Designing a minibinder against a Fulvivirgaceae sigma-70 factor

The surface this binder covers is mostly helical, with exposed aromatic side chains bordered by arginines and lysines. It belongs to a sigma-70 family RNA polymerase sigma factor from an unclassified member of the Fulvivirgaceae, and the sequence may represent just one domain. All structures and outcomes here come from computation, so they are plausible but unverified by measurement.

The target sequence is: MQLIGKTKEKYSNEALIAGIKQKDRMILEYIYRQYFPMIIEFVGKNSGTKEDAKDIFHDGLTTIYEKSIREDISLQSSFKTYLYAICKNLWLMVLRRRKTASKIEAKEDFMTTVSSNIEEDIISQQRYKLYRHYFKTLGEDCQKVLTMFFEGISLREIATKMDFSEAYAKKKKFTCQKELISRIEKDKLYTELLVKS

The 87-residue starting binder is: SDEDEREIIPFIGIELDQALDSGDFEGVIDAVSRLAKINPEAAYKILKHIIKDYLDDDDKDEKDKKEKKRMMKLVKEVFGEKIEERQ

Backbone model:
Amino acid sequence: MQLIGKTKEKYSNEALIAGIKQKDRMILEYIYRQYFPMIIEFVGKNSGTKEDAKDIFHDGLTTIYEKSIREDISLQSSFKTYLYAICKNLWLMVLRRRKTASKIEAKEDFMTTVSSNIEEDIISQQRYKLYRHYFKTLGEDCQKVLTMFFEGISLREIATKMDFSEAYAKKKKFTCQKELISRIEKDKLYTELLVKS
Amino acid sequence: SDEDEREIIPFIGIELDQALDSGDFEGVIDAVSRLAKINPEAAYKILKHIIKDYLDDDDKDEKDKKEKKRMMKLVKEVFGEKIEERQ
Repeated sequence: MQLIGKTKEKYSNEALIAGIKQKDRMILEYIYRQYFPMIIEFVGKNSGTKEDAKDIFHDGLTTIYEKSIREDISLQSSFKTYLYAICKNLWLMVLRRRKTASKIEAKEDFMTTVSSNIEEDIISQQRYKLYRHYFKTLGEDCQKVLTMFFEGISLREIATKMDFSEAYAKKKKFTCQKELISRIEKDKLYTELLVKS
Repeated sequence: SDEDEREIIPFIGIELDQALDSGDFEGVIDAVSRLAKINPEAAYKILKHIIKDYLDDDDKDEKDKKEKKRMMKLVKEVFGEKIEERQ
């Protein structure tokens, strides 16, 4: 595989961080254009608004700025990954604060908190009920293979325990999982349950 | 109960595997977070196990393997010490 990214990447990690530190308008506009859409998508999928995404993105850049003033930043990953991780952590902190605030009052907030907690519990229960239902429609060998694999048992060890060849165990795991997903996808609740984490 | 939690782990593992296969980064983060909440030891073990199984498969394209390695790196950036400390 030939890498062309060096000539196609407009700015290095160092240039992007230096641009933030210097408040370089061209660099900041580039960062906004290139990376803000992924923050909108993430925050929007996770109970946030477009305005929340703007606040998180700005806070993320501010965090990088403040860090760059105090110390040199040497990235082990791409700038995109670094920025995303910061914004993700910031948004998770906002979500935790919102959940904590909704739990605070016993009487009036109890009715609001109970409603919110019940909705989340119902969605979670429906998700597991859906998987459990279709999982139990699979043959016993499929149930055993999938359970063992997702408990961390290697396909080689599964093969030994089931008296399968390694090739058969690999094929069995793949076909069992594909069949399970296929059955679940035909249920119209599937997409809503996966989006509602 | 402990038996209910044991039944849920494979379902979350399947969601994790599906998100990894489709390149759904947010789905990966969600599944890892939920696994870690239920059983922190299992979260790291299952994530590592699924990715290792994918990388060891000779039938997989090298571009796909590089994508999974990048996805694993992204998960480490977000969950960092939490994932590694659970070992």

At the outset, the binder's first helix lies across target Tyr128, Tyr131, Phe135, Phe150 and Ile181, and its third helix meets target Phe149 and Phe150. Acidic binder residues pair with target Arg127, Arg132, Lys170 and Lys173. Each variant is made from the working design, the best so far, and compared with it. Mutations always refer to the binder.

1. Taken together, Gly13Val + Glu26Trp appear to disfavor binding strongly in the model. Gly13, in the first helix, only grazes target Phe150, while Glu26, in the second, has no consistent partner. The variant cannot be placed reliably on the target. A branched valine may crowd a spot where glycine fits, but the tryptophan could also be responsible.

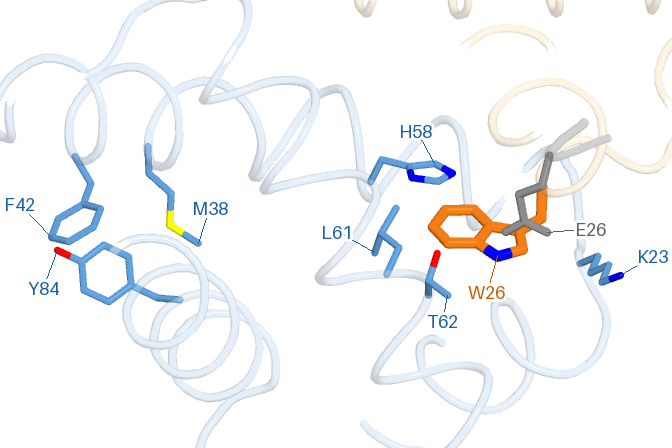
Glu26Trp is shown with target residues including Met38, Phe42, His58 and Tyr84, with the old side chain gray, the new one orange and the target's residues blue. Throughout, dashed lines are the polar contacts of just the one model drawn; the text counts only contacts that most of the models share.

2. Against the working design, Arg34Phe loses on predicted affinity. Arg34, in the second helix, hydrogen-bonds to target Tyr128 but also sits close to the like charge of target Arg127. Phenylalanine removes both the repulsion and the hydrogen bond, and no dependable binding mode remains. I infer that the polar contact is worth more than the repulsion costs.

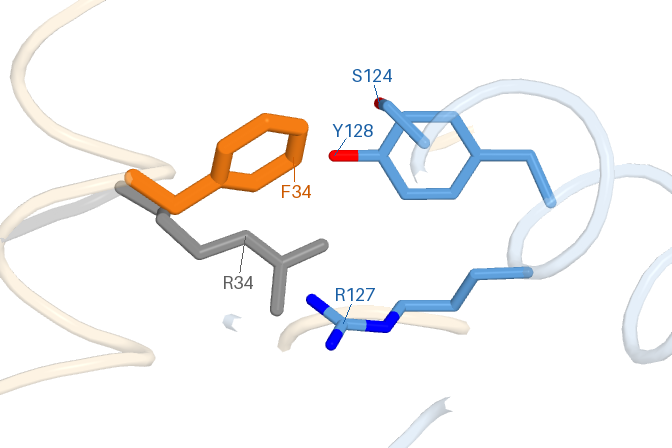
Arg34Phe is overlaid on the earlier pose, beside target Ser124, Arg127 and Tyr128.

3. Ile50Asn is predicted to be a worse binder than the working design. Ile50 rests against target Phe150 from the third helix, and with asparagine the model no longer settles on a complex. A small polar amide is probably a poor substitute for a hydrocarbon against that ring.

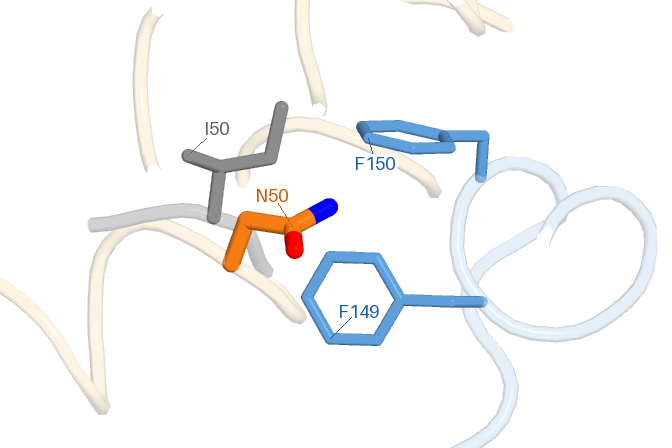
Ile50Asn is superposed on the earlier pose, with target Phe149 and Phe150.

4. Once Ile29Pro is in the sequence, affinity is expected to be lower. Ile29 makes no lasting contact with the target, yet the variant's placement becomes uncertain. Proline cannot donate a backbone hydrogen bond, so it may distort the second helix and disturb the interface indirectly.

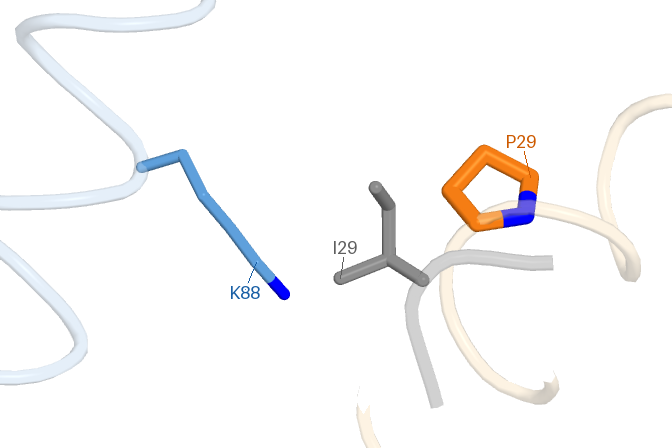
Ile29Pro is laid over the earlier pose, near target Lys88.

5. Relative to the working design, Glu7Arg is predicted to bind far worse. Glu7, early in the first helix, forms a salt bridge with target Arg132. The mutation would set two positive charges face to face, which may be why no convincing complex emerges.

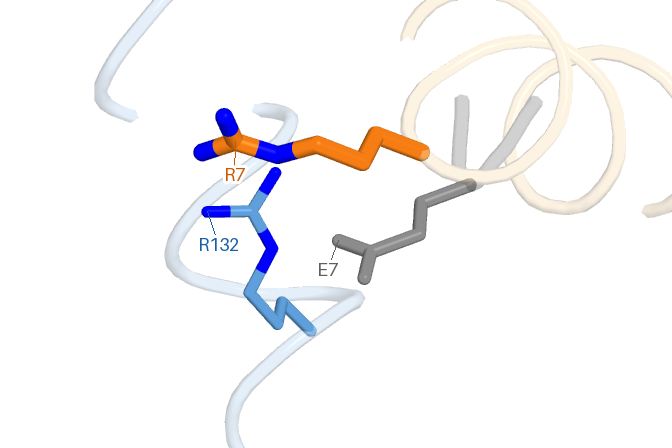
Glu7Arg is overlaid on the earlier pose, with target Arg132.

6. On its own, Glu7Gln appears to disfavor modelled binding strongly. Glutamine keeps roughly the shape of glutamate and can still hydrogen-bond, but it cannot form the salt bridge to target Arg132, and the pose is again unreliable. With both the neutral and the positive replacement faring badly, the negative charge itself seems to matter.

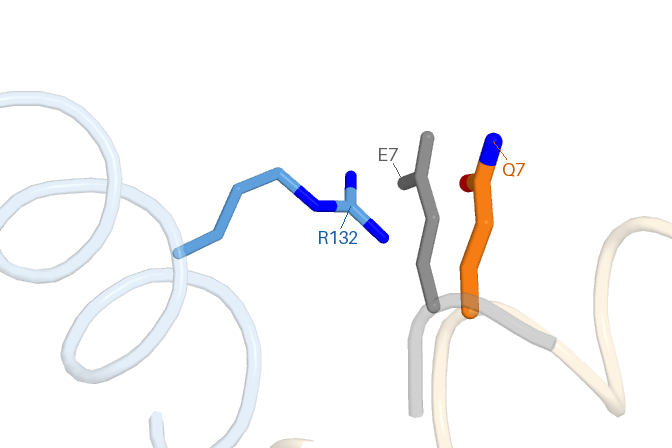
Glu7Gln is superposed on the earlier pose, with target Arg132.

7. The Val78Trp variant loses to the working design on computed affinity. Val78, in the fourth helix, has no regular partner on the target, and the variant has no well-defined pose. The contacts do not explain this, although so large a ring might upset the binder's own packing.

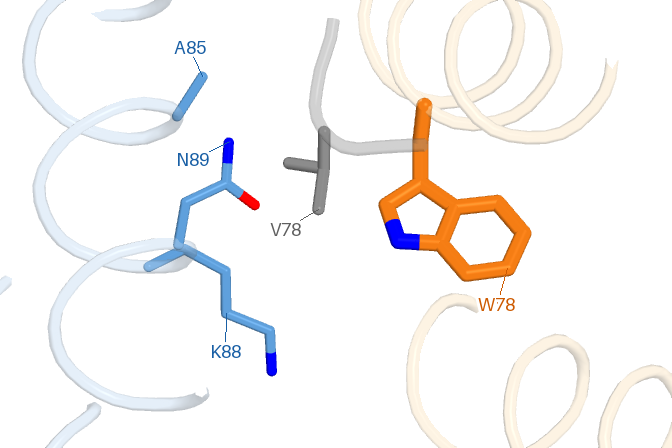
Val78Trp is laid over the earlier pose, near target Ala85, Lys88 and Asn89.

8. Pro10Ala is predicted to be a better binder than the working design. Pro10 brushes target Thr147 and Phe150, whereas alanine keeps only the light touch on Phe150, and the binder shifts on the target. With no new contact to credit, I suspect the benefit lies in the backbone, since alanine allows a more regular first helix. This variant becomes the working design.

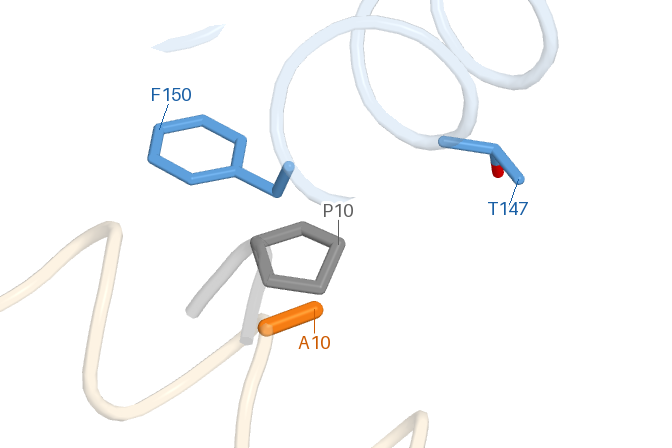
Pro10Ala is shown with target Thr147 and Phe150.

9. With Ala10Met + Ile14Tyr in the sequence, predicted affinity is lower. Met10 packs against target Thr147 and Phe150, which is more than alanine manages. Ile14 contacts target Phe150, Gln177 and Ile181, and the tyrosine trades Gln177 for Tyr131, Leu180 and Ile184. But the binder moves. Although its Glu7 gains target Tyr128 and its Phe11 gains Arg127, Phe11 leaves target Arg132 and Phe135, and binder Glu15 comes off Tyr131. The added bulk seems to displace good contacts nearby, though neither mutation can be singled out.

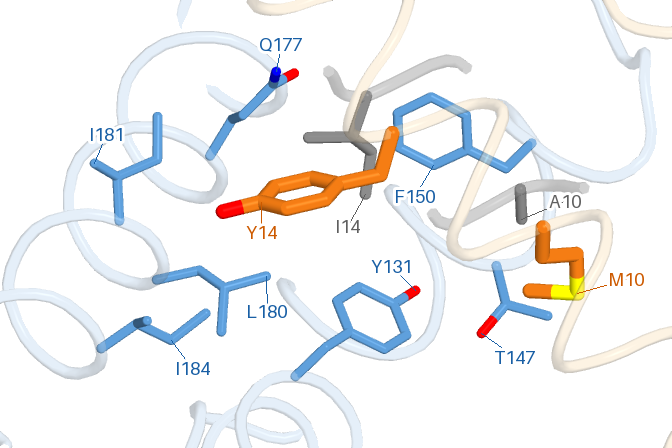
Ala10Met + Ile14Tyr are shown with target residues including Tyr131, Thr147, Phe150, Leu180 and Ile181.

10. Compared with the working design, Gly13Asp + Glu15Trp is predicted to bind much worse. Glu15 forms a salt bridge with target Arg127 and lies against Tyr131, and tryptophan gives up that charge pairing. Aspartate meanwhile brings a charge to where Gly13 skims target Phe150. Either could account for the failure to find a reliable pose. Both variants that replace Gly13 do very poorly, but each carries a second mutation, so a need for glycine is unproven.

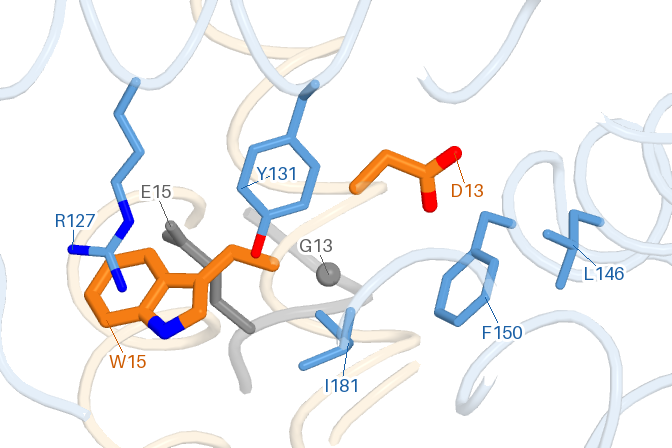
Gly13Asp + Glu15Trp are overlaid on the earlier pose, with target residues including Arg127, Tyr131 and Phe150.

11. Taken alone, Ile8Gln appears to favor binding in the model. Ile8 lies against target Tyr128, and glutamine preserves that contact while adding a hydrogen bond to target Ser124. As the pose adjusts, binder Glu7 also meets Tyr128, binder Asp30 pairs with target Arg127, and binder Ile14 exchanges target Ile181 for Leu180. This spot seems to suit a side chain long enough to cover the ring and polar at its tip. Gln8 joins Ala10 in the working design.

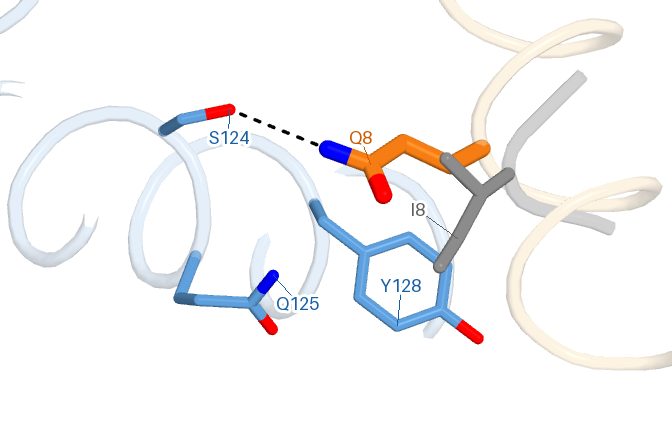
Ile8Gln is shown with target Ser124, Gln125 and Tyr128.

12. Against the working design, Asp53Leu loses heavily on predicted affinity. Asp53, in the third helix, sits against target Phe149, so leucine might look a natural fit, yet the variant has no trustworthy pose. The packing contact alone does not explain this. Perhaps the negative charge is useful so near the target's lysines, or leucine is too bulky.

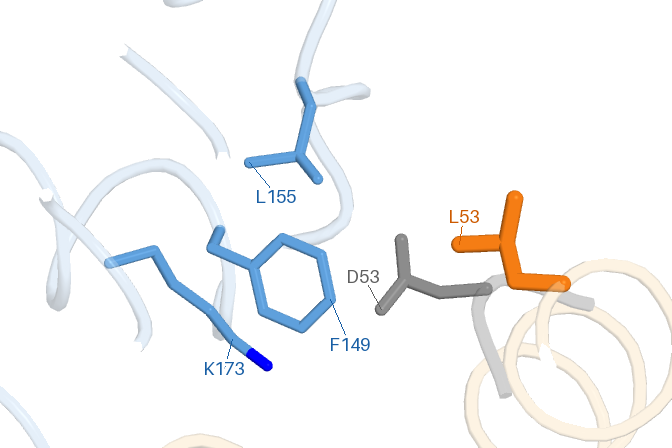
Asp53Leu is superposed on the earlier pose, with target Phe149, Leu155 and Lys173.

13. Asp59Glu is predicted to be about as good a binder as the working design. This loop aspartate pairs with target Lys170 in the starting complex, but by now it has no persistent partner, and neither does the glutamate. Lengthening a free side chain while keeping its charge would be expected to change little. Asp59 stays.

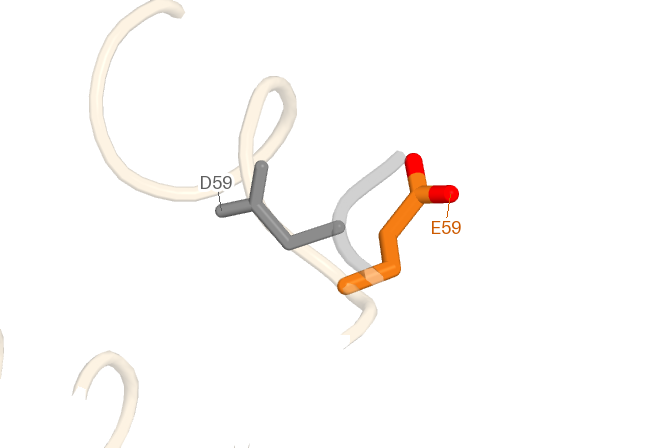
Asp59Glu is shown alone, as no target residue is close enough to draw.

14. Once Arg6Leu is in place, computed affinity is far lower. Neither arginine nor leucine engages the target consistently from this position in the first helix. The pose shifts and binder Ile14 regains target Ile181, but that does not account for so large a loss. Arg6 may act through the binder's own structure or through longer-range electrostatics.

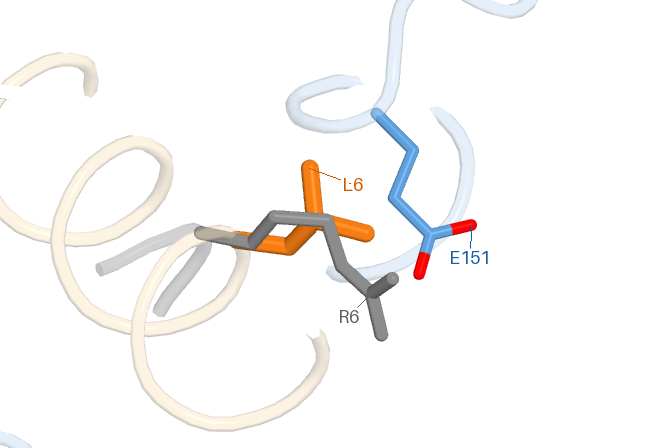
Arg6Leu is shown with target Glu151.

15. Relative to the working design, Gln18Glu + Asp30Phe is predicted to bind better. Glu18 keeps the glutamine's contact with target Ile181 and adds a hydrogen bond to Gln177 and a salt bridge to Lys178. Phe30 gives up the aspartate's salt bridge with target Arg127 and settles against Met93. In the shifted pose, binder Asp59 recovers target Lys170, while binder Ile14 loses target Leu180 and binder Lys37 loses its salt bridge to target Glu120. An acid beside a lysine and a ring against a methionine both make chemical sense, but their contributions cannot be separated. Both mutations are kept.

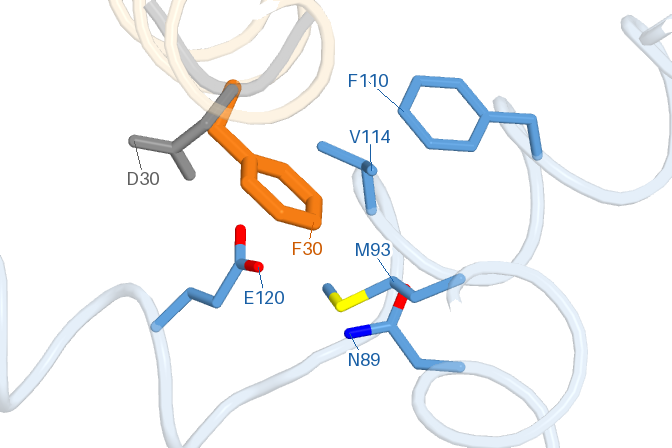
Asp30Phe is shown with the old binder laid onto the new pose, near target Asn89, Met93, Phe110, Val114 and Glu120.

The best design overall carries Ile8Gln + Pro10Ala + Gln18Glu + Asp30Phe. It is predicted to bind far better than the starting design, and its interface is modelled with confidence.

Its sequence is: SDEDEREQIAFIGIELDEALDSGDFEGVIFAVSRLAKINPEAAYKILKHIIKDYLDDDDKDEKDKKEKKRMMKLVKEVFGEKIEERQ

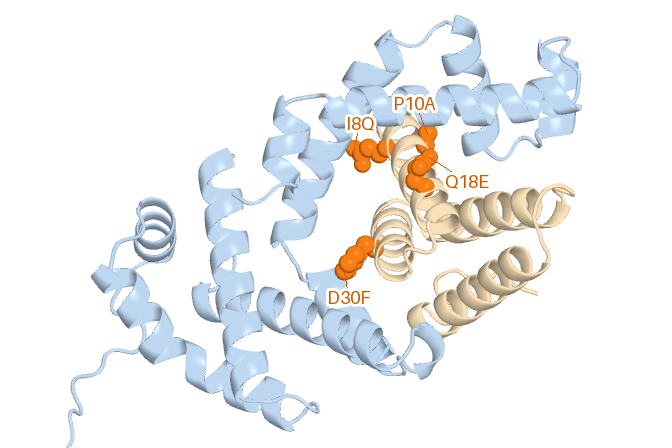
The whole final complex is shown with the target pale blue, the binder pale orange and the side chains that differ from the start as orange spheres.

For this target, the predictions favor a hydrophobic center with acidic residues around it. Binder Phe11 covers target Tyr128, Tyr131, Arg132 and Phe135, while Ile14 and Ile50 meet target Phe150, and His49 and Asp53 lie against target Phe149. Among the acids, binder Glu7 pairs with target Arg132, Glu15 with Arg127, Asp17 with Lys173, Glu18 and Asp21 with Lys178, and Asp57 and Asp59 with Lys170. The evidence for needing a negative charge is clearest at position 7, and several of the other positions are never varied.

The predictions also favor alanine over proline at binder position 10 and glutamine over isoleucine at 8, although in the final pose Gln8 retains only its packing against target Tyr128, and it is binder Arg34 that hydrogen-bonds to target Ser124. Phenylalanine at 30, tested only with Glu18, reaches target Met93, and binder Ser33 and Phe79 contact target Val114 and Met111. The models argue against proline at 29, asparagine at 50, tryptophan at 78, added bulk at 10 and 14 together, and hydrophobic replacements for Arg6, Arg34 or Asp53. Gly13 is safest left alone until it is tested separately.